Side-chain swaps in a minibinder against an FHA domain-containing protein

Our target was an FHA domain-containing protein from Ceutorhynchus assimilis.

Target sequence: MEYQSPAKWSLRQIFTQSIIQLESLAETDVGRSKEAGLYLESAYLSRRHAVFVVDVDGNLMLRDLVTAFGTFVNGIALPSGGNQVLAHGDIVSFGLAHYGEATPPFLKMCFFEMITHDLQCNGRC

Starting binder: SLSPEEQAEIIVDKILKEVEGAKTTREILRIAARRIRKDTDDEEVINIVGKRMMKYMTKFNEENQ

Here is the predicted structure of the unmutated complex.
Amino acid sequence: MEYQSPAKWSLRQIFTQSIIQLESLAETDVGRSKEAGLYLESAYLSRRHAVFVVDVDGNLMLRDLVTAFGTFVNGIALPSGGNQVLAHGDIVSFGLAHYGEATPPFLKMCFFEMITHDLQCNGRC
Amino acid sequence: SLSPEEQAEIIVDKILKEVEGAKTTREILRIAARRIRKDTDDEEVINIVGKRMMKYMTKFNEENQ
């Protein structure tokens, strides 16, 4: 088995620079439930808001779980319930959509940069 | 002293100059976040700047599809 066949992924919080490593071949949910893999304390997130999926090929996908206030890639909302394959350097964020009369605050703690490790970008991306 | 709205306008003006050469909303967002980190820790100012930049990026994306 090739040691580095699956890429490893981390989230870097854009404002604090904190790093959270994602588990390979697994799902990590995002939400305001304390049971979420990535817990974000915001009234504008659902209890299970989105999910990160690292597949057998090492691709990272993000899926919105049909949320009222949205899941964003590079500042642009995914369609409701939509998904997107992410690349190194993509910035994801959550719970920022304008919905009806609700205007969510710009919560800096809800922004993360996607970091792939090692061989796919040789650490230079 | 400056109101939060006035402080935010100064920061937005800096961001708009810094993004003149940007090609993607990812680049714009990174520049905006860096400027916000440098210039303020006031939650109200951050909220105003952030919301304006989200709208800017939406329009940028529509114009560059």

Every structure and outcome here was computed, with predicted complexes standing in for measurements at the bench.

We began with R26E and N61D, and the predicted result was a large loss of binding relative to the starting sequence. The binder's Arg26, on helix 2, had formed a salt bridge with the target's Asp90 and a hydrogen bond to its His88 backbone, while Asn61, on helix 3, had rested against the target's Ile76. The variant could not be placed reliably. Glutamate facing aspartate would plausibly repel, although either swap could have contributed.

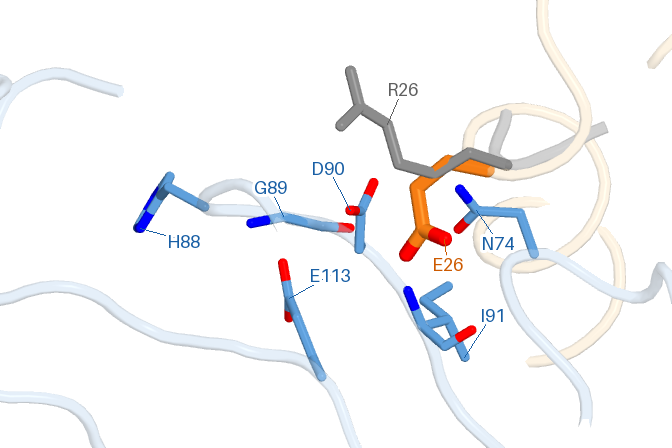
R26E laid onto the earlier pose near the target's His88, Gly89 and Asp90, with the old side chain gray, the new one orange and target residues blue. Dashes in these pictures mark polar contacts in a single prediction; the text goes by what most predictions agree on, which may be fewer bonds.

The verdict on R37K was that it probably made a better binder. On helix 2, arginine had leaned on the target's Phe15 and hydrogen-bonded to the backbone of its Ile14. Lysine kept the ring contact and bonded to the Phe15 backbone instead. Perhaps the slimmer side chain fitted this loop more comfortably. This design became the parent sequence.

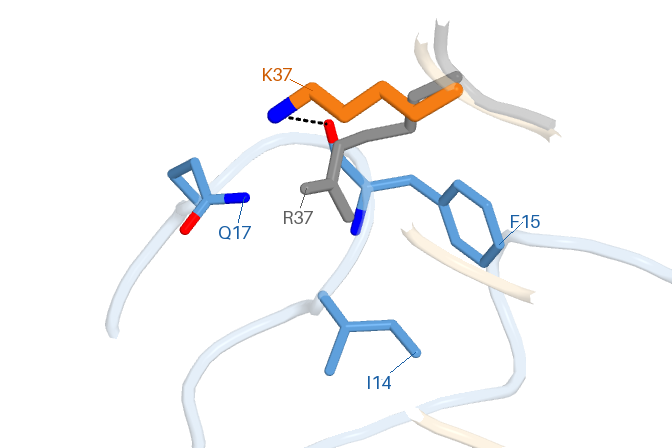
R37K beside the target's Ile14, Phe15 and Gln17.

Against that new parent sequence, R30M with N61G sharply lowered predicted affinity. The binder's Arg30, on helix 2, had paired with the target's Glu113 and hydrogen-bonded to its Gly89 backbone. Methionine could offer neither interaction, and glycine at 61 left no side chain to meet the target's Ile76. No dependable complex emerged, so the two effects stayed entangled.

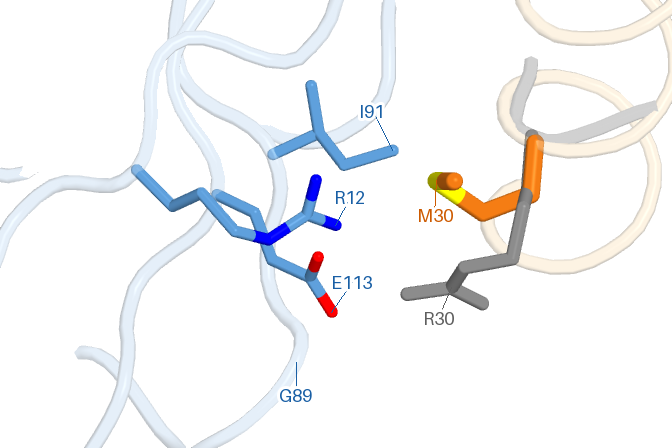
R30M laid onto the earlier pose near the target's Gly89, Ile91 and Glu113.

When we examined R30Y with I46M, the prediction was a heavy loss. This design also lacked a trustworthy placement. Tyrosine gave up the charge that had matched the target's Glu113, while methionine replaced a helix 3 isoleucine lying against the target's Phe106 and Lys108. The missing arginine was a reasonable suspect, but it had never been removed alone.

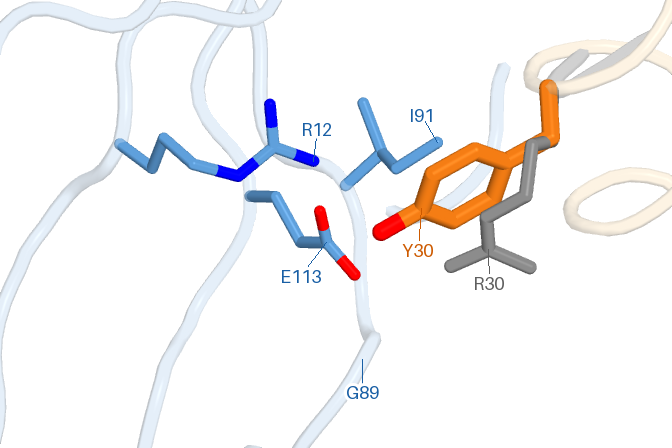
R30Y laid onto the earlier pose near the target's Gly89, Ile91 and Glu113.

The call on I46L with K55G was probably a much worse binder. Leucine still touched the target's Phe106 and Lys108, and the binder's position 55 had no lasting target contact before or after. The contacts therefore did not explain the drop. Glycine may have destabilized helix 3, or leucine may have fitted less well.

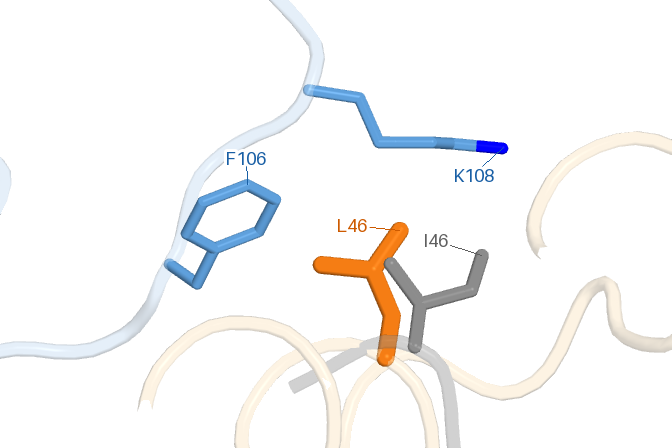
I46L beside the target's Phe106 and Lys108.

With the parent sequence as the baseline, G50I and N61H left predicted affinity about level. The binder's Gly50, on helix 3, had only grazed the target's Phe106, whereas isoleucine reached its Leu107, Lys108 and Phe111. Histidine kept the contact with the target's Ile76. Meanwhile the binder's Ile46 and Asn47 lost their hold on the target's Phe106, Glu43 picked it up, and Asn47 bonded to the target's Pro104 backbone. Gains and losses seemed to cancel, and we kept the parent sequence.

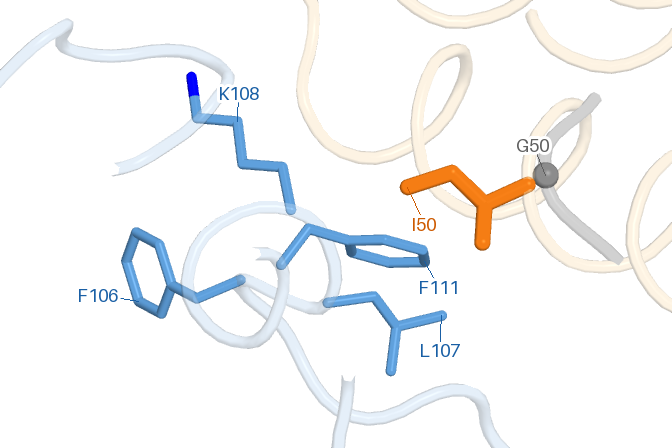
G50I among the target's Phe106, Leu107, Lys108 and Phe111.

For E43D, the computed result was parity with the parent sequence. Neither glutamate nor aspartate at this helix 3 position touched the target consistently, so shortening the side chain while keeping its charge presumably mattered little. The swap was not retained.

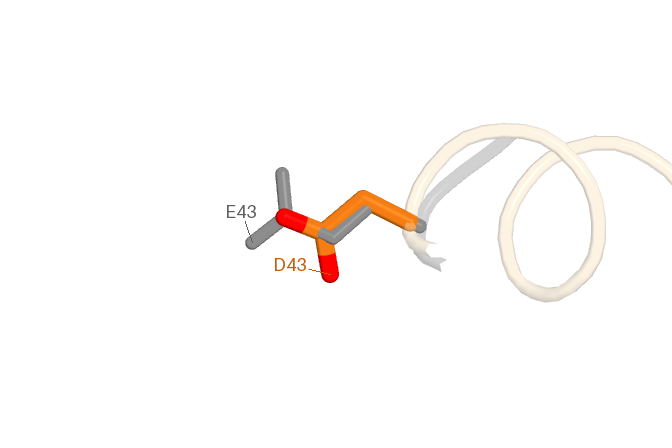
E43D, with no target residue close enough to be drawn.

Our reading of K51M was probably a far weaker binder. On helix 3, lysine had lain against the target's Thr103 and Pro105, and methionine kept only Thr103. The binder's Asn47 gained a bond to the target's Leu107 backbone, but Ala33 and Lys37 lost the target's Phe15, and Ile46 lost its Phe106. Such scattered changes suggested that the lysine helped seat the whole binder.

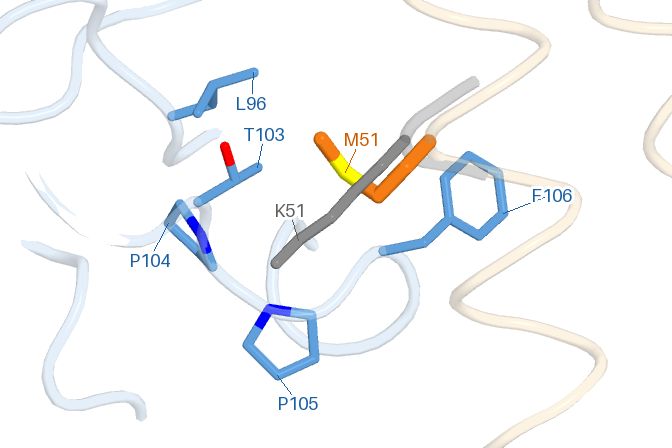
K51M beside the target's Thr103, Pro104 and Pro105.

Compared with the parent sequence, A33I with M57F cut predicted affinity steeply. On helix 2, alanine had touched only the target's Phe15, and isoleucine added its Ile14 and Ile91. On helix 3, however, phenylalanine scarcely reached the target's Gly75, where methionine had rested. The binder's Met54 also lost the target's Gly75 and Phe106, and Ile36 lost its Phe15. Either the branched isoleucine or the bulky ring might have disturbed the fit.

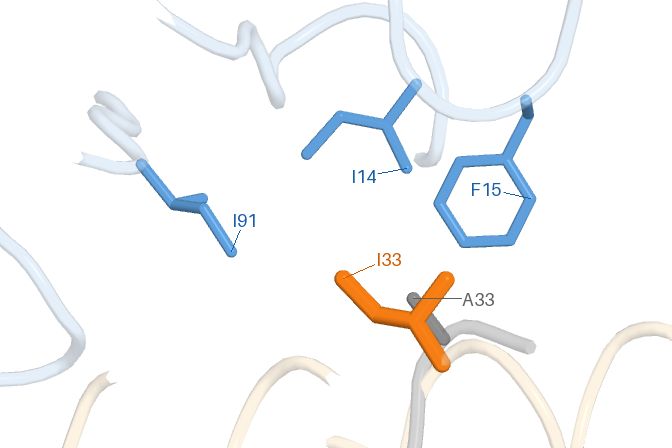
A33I beside the target's Ile14, Phe15 and Ile91.

We next examined K37R with M57I, and predicted binding came out roughly even. Arginine returned to the target's Ile14 backbone, and isoleucine preserved the contact with its Gly75. The binder's Ile46, Lys51 and Met54 lost touch with the target's Lys108, Thr103 and Phe72, respectively. Lysine's earlier advantage thus may have depended on context, or been offset here by the second swap. The parent sequence stood.

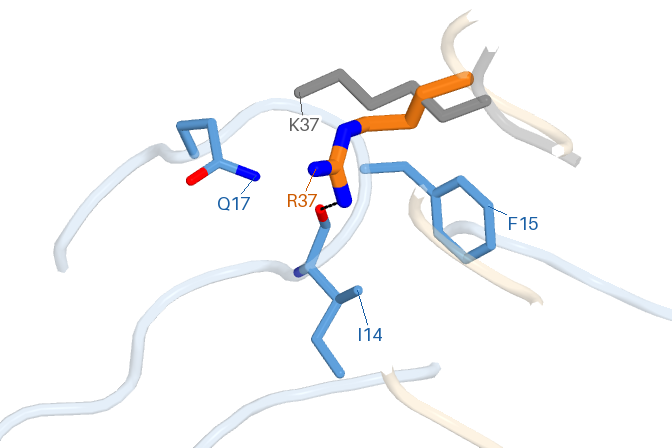
K37R beside the target's Ile14, Phe15 and Gln17.

The assessment of A33L with N61H was probably a better binder. Where alanine had met only the target's Phe15, leucine also reached its Ile14, Ile91, Phe106 and Phe111. Histidine touched the target's Ile76, as asparagine had. Filling that hydrophobic hollow was an attractive explanation, though neither swap was tested alone. Both joined Lys37 in the new parent sequence.

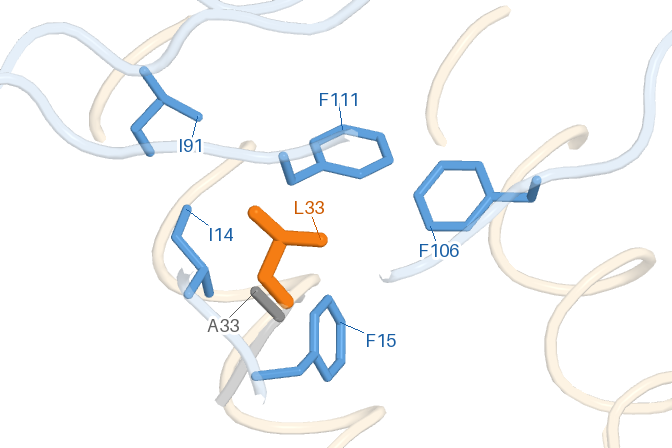
A33L among the target's Ile14, Phe15, Ile91, Phe106 and Phe111.

From this baseline, T25V with K37E greatly reduced predicted affinity. On helix 2, valine still touched the target's Ile76 but lacked the hydroxyl with which threonine could bond to its Asn74 backbone. In this parent sequence Lys37 simply rested on the target's Phe15, and glutamate did too, adding a hydrogen bond to its Gln17. The binder's Arg26 lost its bond to the target's His88, and Met57 left its Gly75. The missing hydroxyl, the reversed charge or both could have been responsible.

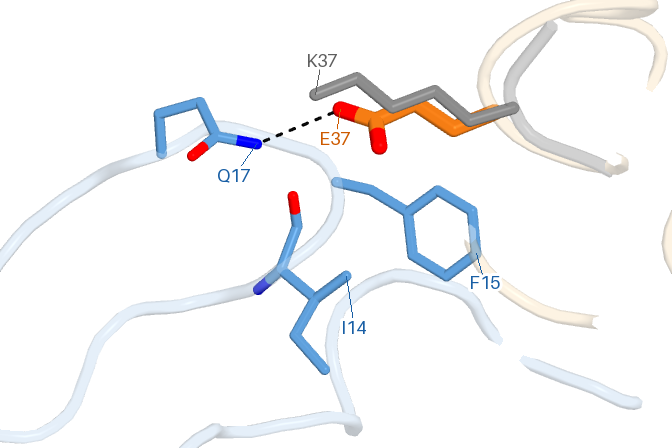
K37E beside the target's Ile14, Phe15 and Gln17.

For G50N, the modelled result was a severe loss relative to the parent sequence. Glycine had sat just within reach of the target's Phe106, and with asparagine the binder's position on the target became uncertain. Isoleucine had been tolerated here, so burying a polar group seemed a likelier problem than size alone. That earlier design, however, had the smaller Ala33 and perhaps more room.

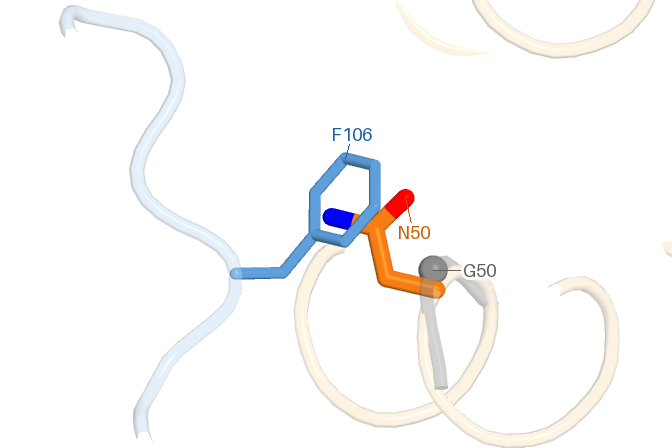
G50N laid onto the earlier pose beside the target's Phe106.

The verdict on G50E was probably a much poorer binder. It too yielded no reliable complex. Replacing glycine would have pushed a charged group toward the target's Phe106, Leu107 and Phe111, where little could plausibly compensate for the water it had to shed.

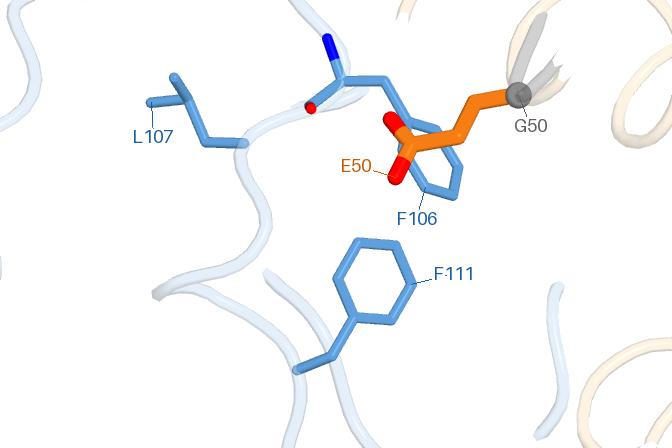
G50E laid onto the earlier pose near the target's Phe106, Leu107 and Phe111.

Relative to the parent sequence, K37M held predicted affinity near baseline. Methionine kept lysine's contact with the target's Phe15 and added its Ile14, while the binder's Ile36 lost the target's Phe106. A positive charge at 37 therefore seemed dispensable, at least with a flexible hydrocarbon stretch still covering the ring. We stayed with lysine.

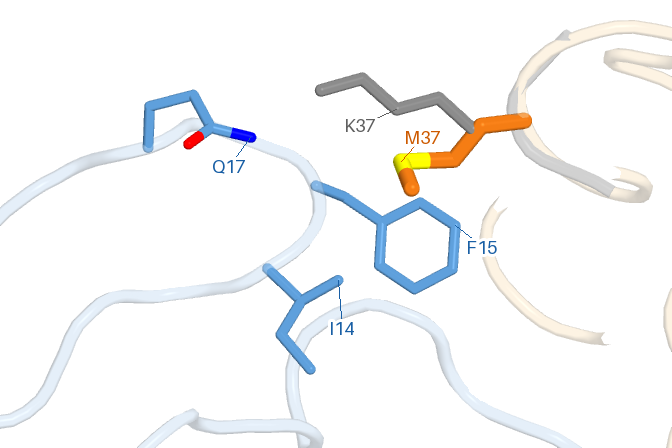
K37M beside the target's Ile14, Phe15 and Gln17.

We then examined R26Y with I46K, and the prediction was a major loss. No credible placement was found. Tyrosine could not reproduce arginine's salt bridge to the target's Asp90, and lysine put a positive charge where isoleucine had met the target's Phe106 and positively charged Lys108. Either mismatch might have been enough.

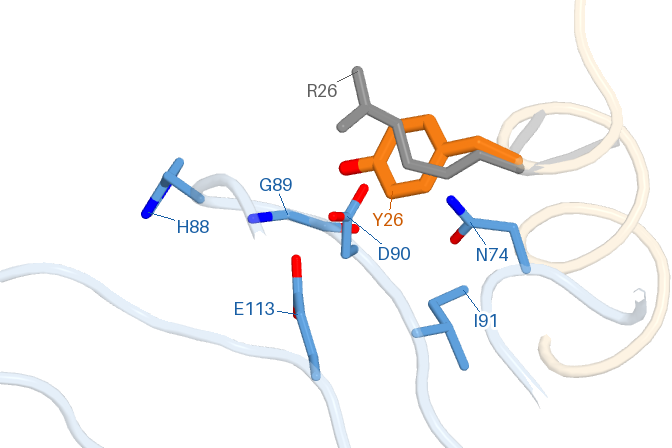
R26Y laid onto the earlier pose near the target's His88, Gly89 and Asp90.

The call on L33M with N47Y was probably a far worse binder. Methionine retained the target's Ile14, Phe15 and Phe111 but missed its Ile91 and Phe106. On helix 3, tyrosine spread along the target's Thr103, Pro104 and Pro105, giving up asparagine's hydrogen bond to the Phe106 backbone. Both swaps loosened the hold on that residue, which may have explained the drop.

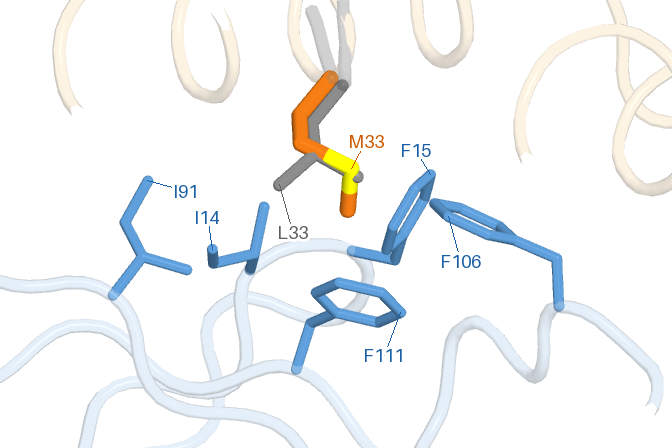
L33M among the target's Ile14, Phe15, Ile91, Phe106 and Phe111.

With the same baseline, L29Y lowered predicted affinity substantially. On helix 2, leucine had touched the target's Asn74 and Ile91. Tyrosine kept those, added its Gly75 and Phe111, and hydrogen-bonded to its Ser93, while the binder's Ile36 lost the target's Phe106. The richer contacts did not account for the outcome, though the large ring may have wedged the surfaces apart. Leucine stayed.

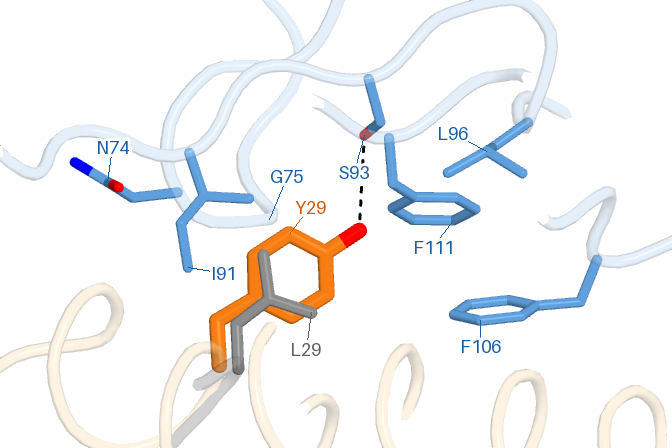
L29Y among the target's Asn74, Gly75, Ile91, Ser93 and Phe111.

The best design overall carried A33L, R37K and N61H. It had a confidently modelled interface and was predicted to bind far better than the starting sequence.

Final binder: SLSPEEQAEIIVDKILKEVEGAKTTREILRIALRRIKKDTDDEEVINIVGKRMMKYMTKFHEENQ

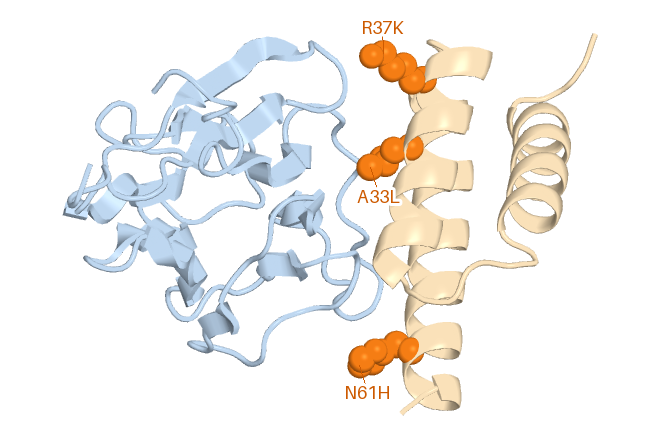
The whole final complex, with the target pale blue, the binder pale orange and the side chains that differ from the start as orange spheres.

So what did this target want? On helix 2, the predictions favored Arg26 and Arg30 facing the target's Asp90 and Glu113, and Thr25 bonding to its Asn74 backbone, although these were only replaced in double swaps. They favored leucine at 29 against the target's Ile91, and leucine at 33, which arrived with His61, in the hollow lined by the target's Ile14, Phe15, Ile91, Phe106 and Phe111. At 37, lysine or methionine served to cover the target's Phe15.

On helix 3, the favored design kept hydrophobic Ile46 and Met54 against the target's Phe106, Asn47 bonding to that residue's backbone, and Lys51 reaching the target's Thr103. Met57 and His61 rested on the target's Gly75 and Ile76, and position 50 remained glycine.

The clearest things to avoid, each predicted from a single swap, were asparagine or glutamate at 50, methionine at 51 and tyrosine at 29. Designs that gave up Arg26 or Arg30, or introduced glycine into helix 3, also fared badly. Overall, the predictions favored matched charges and snug hydrophobic packing that left the neighboring contacts in place.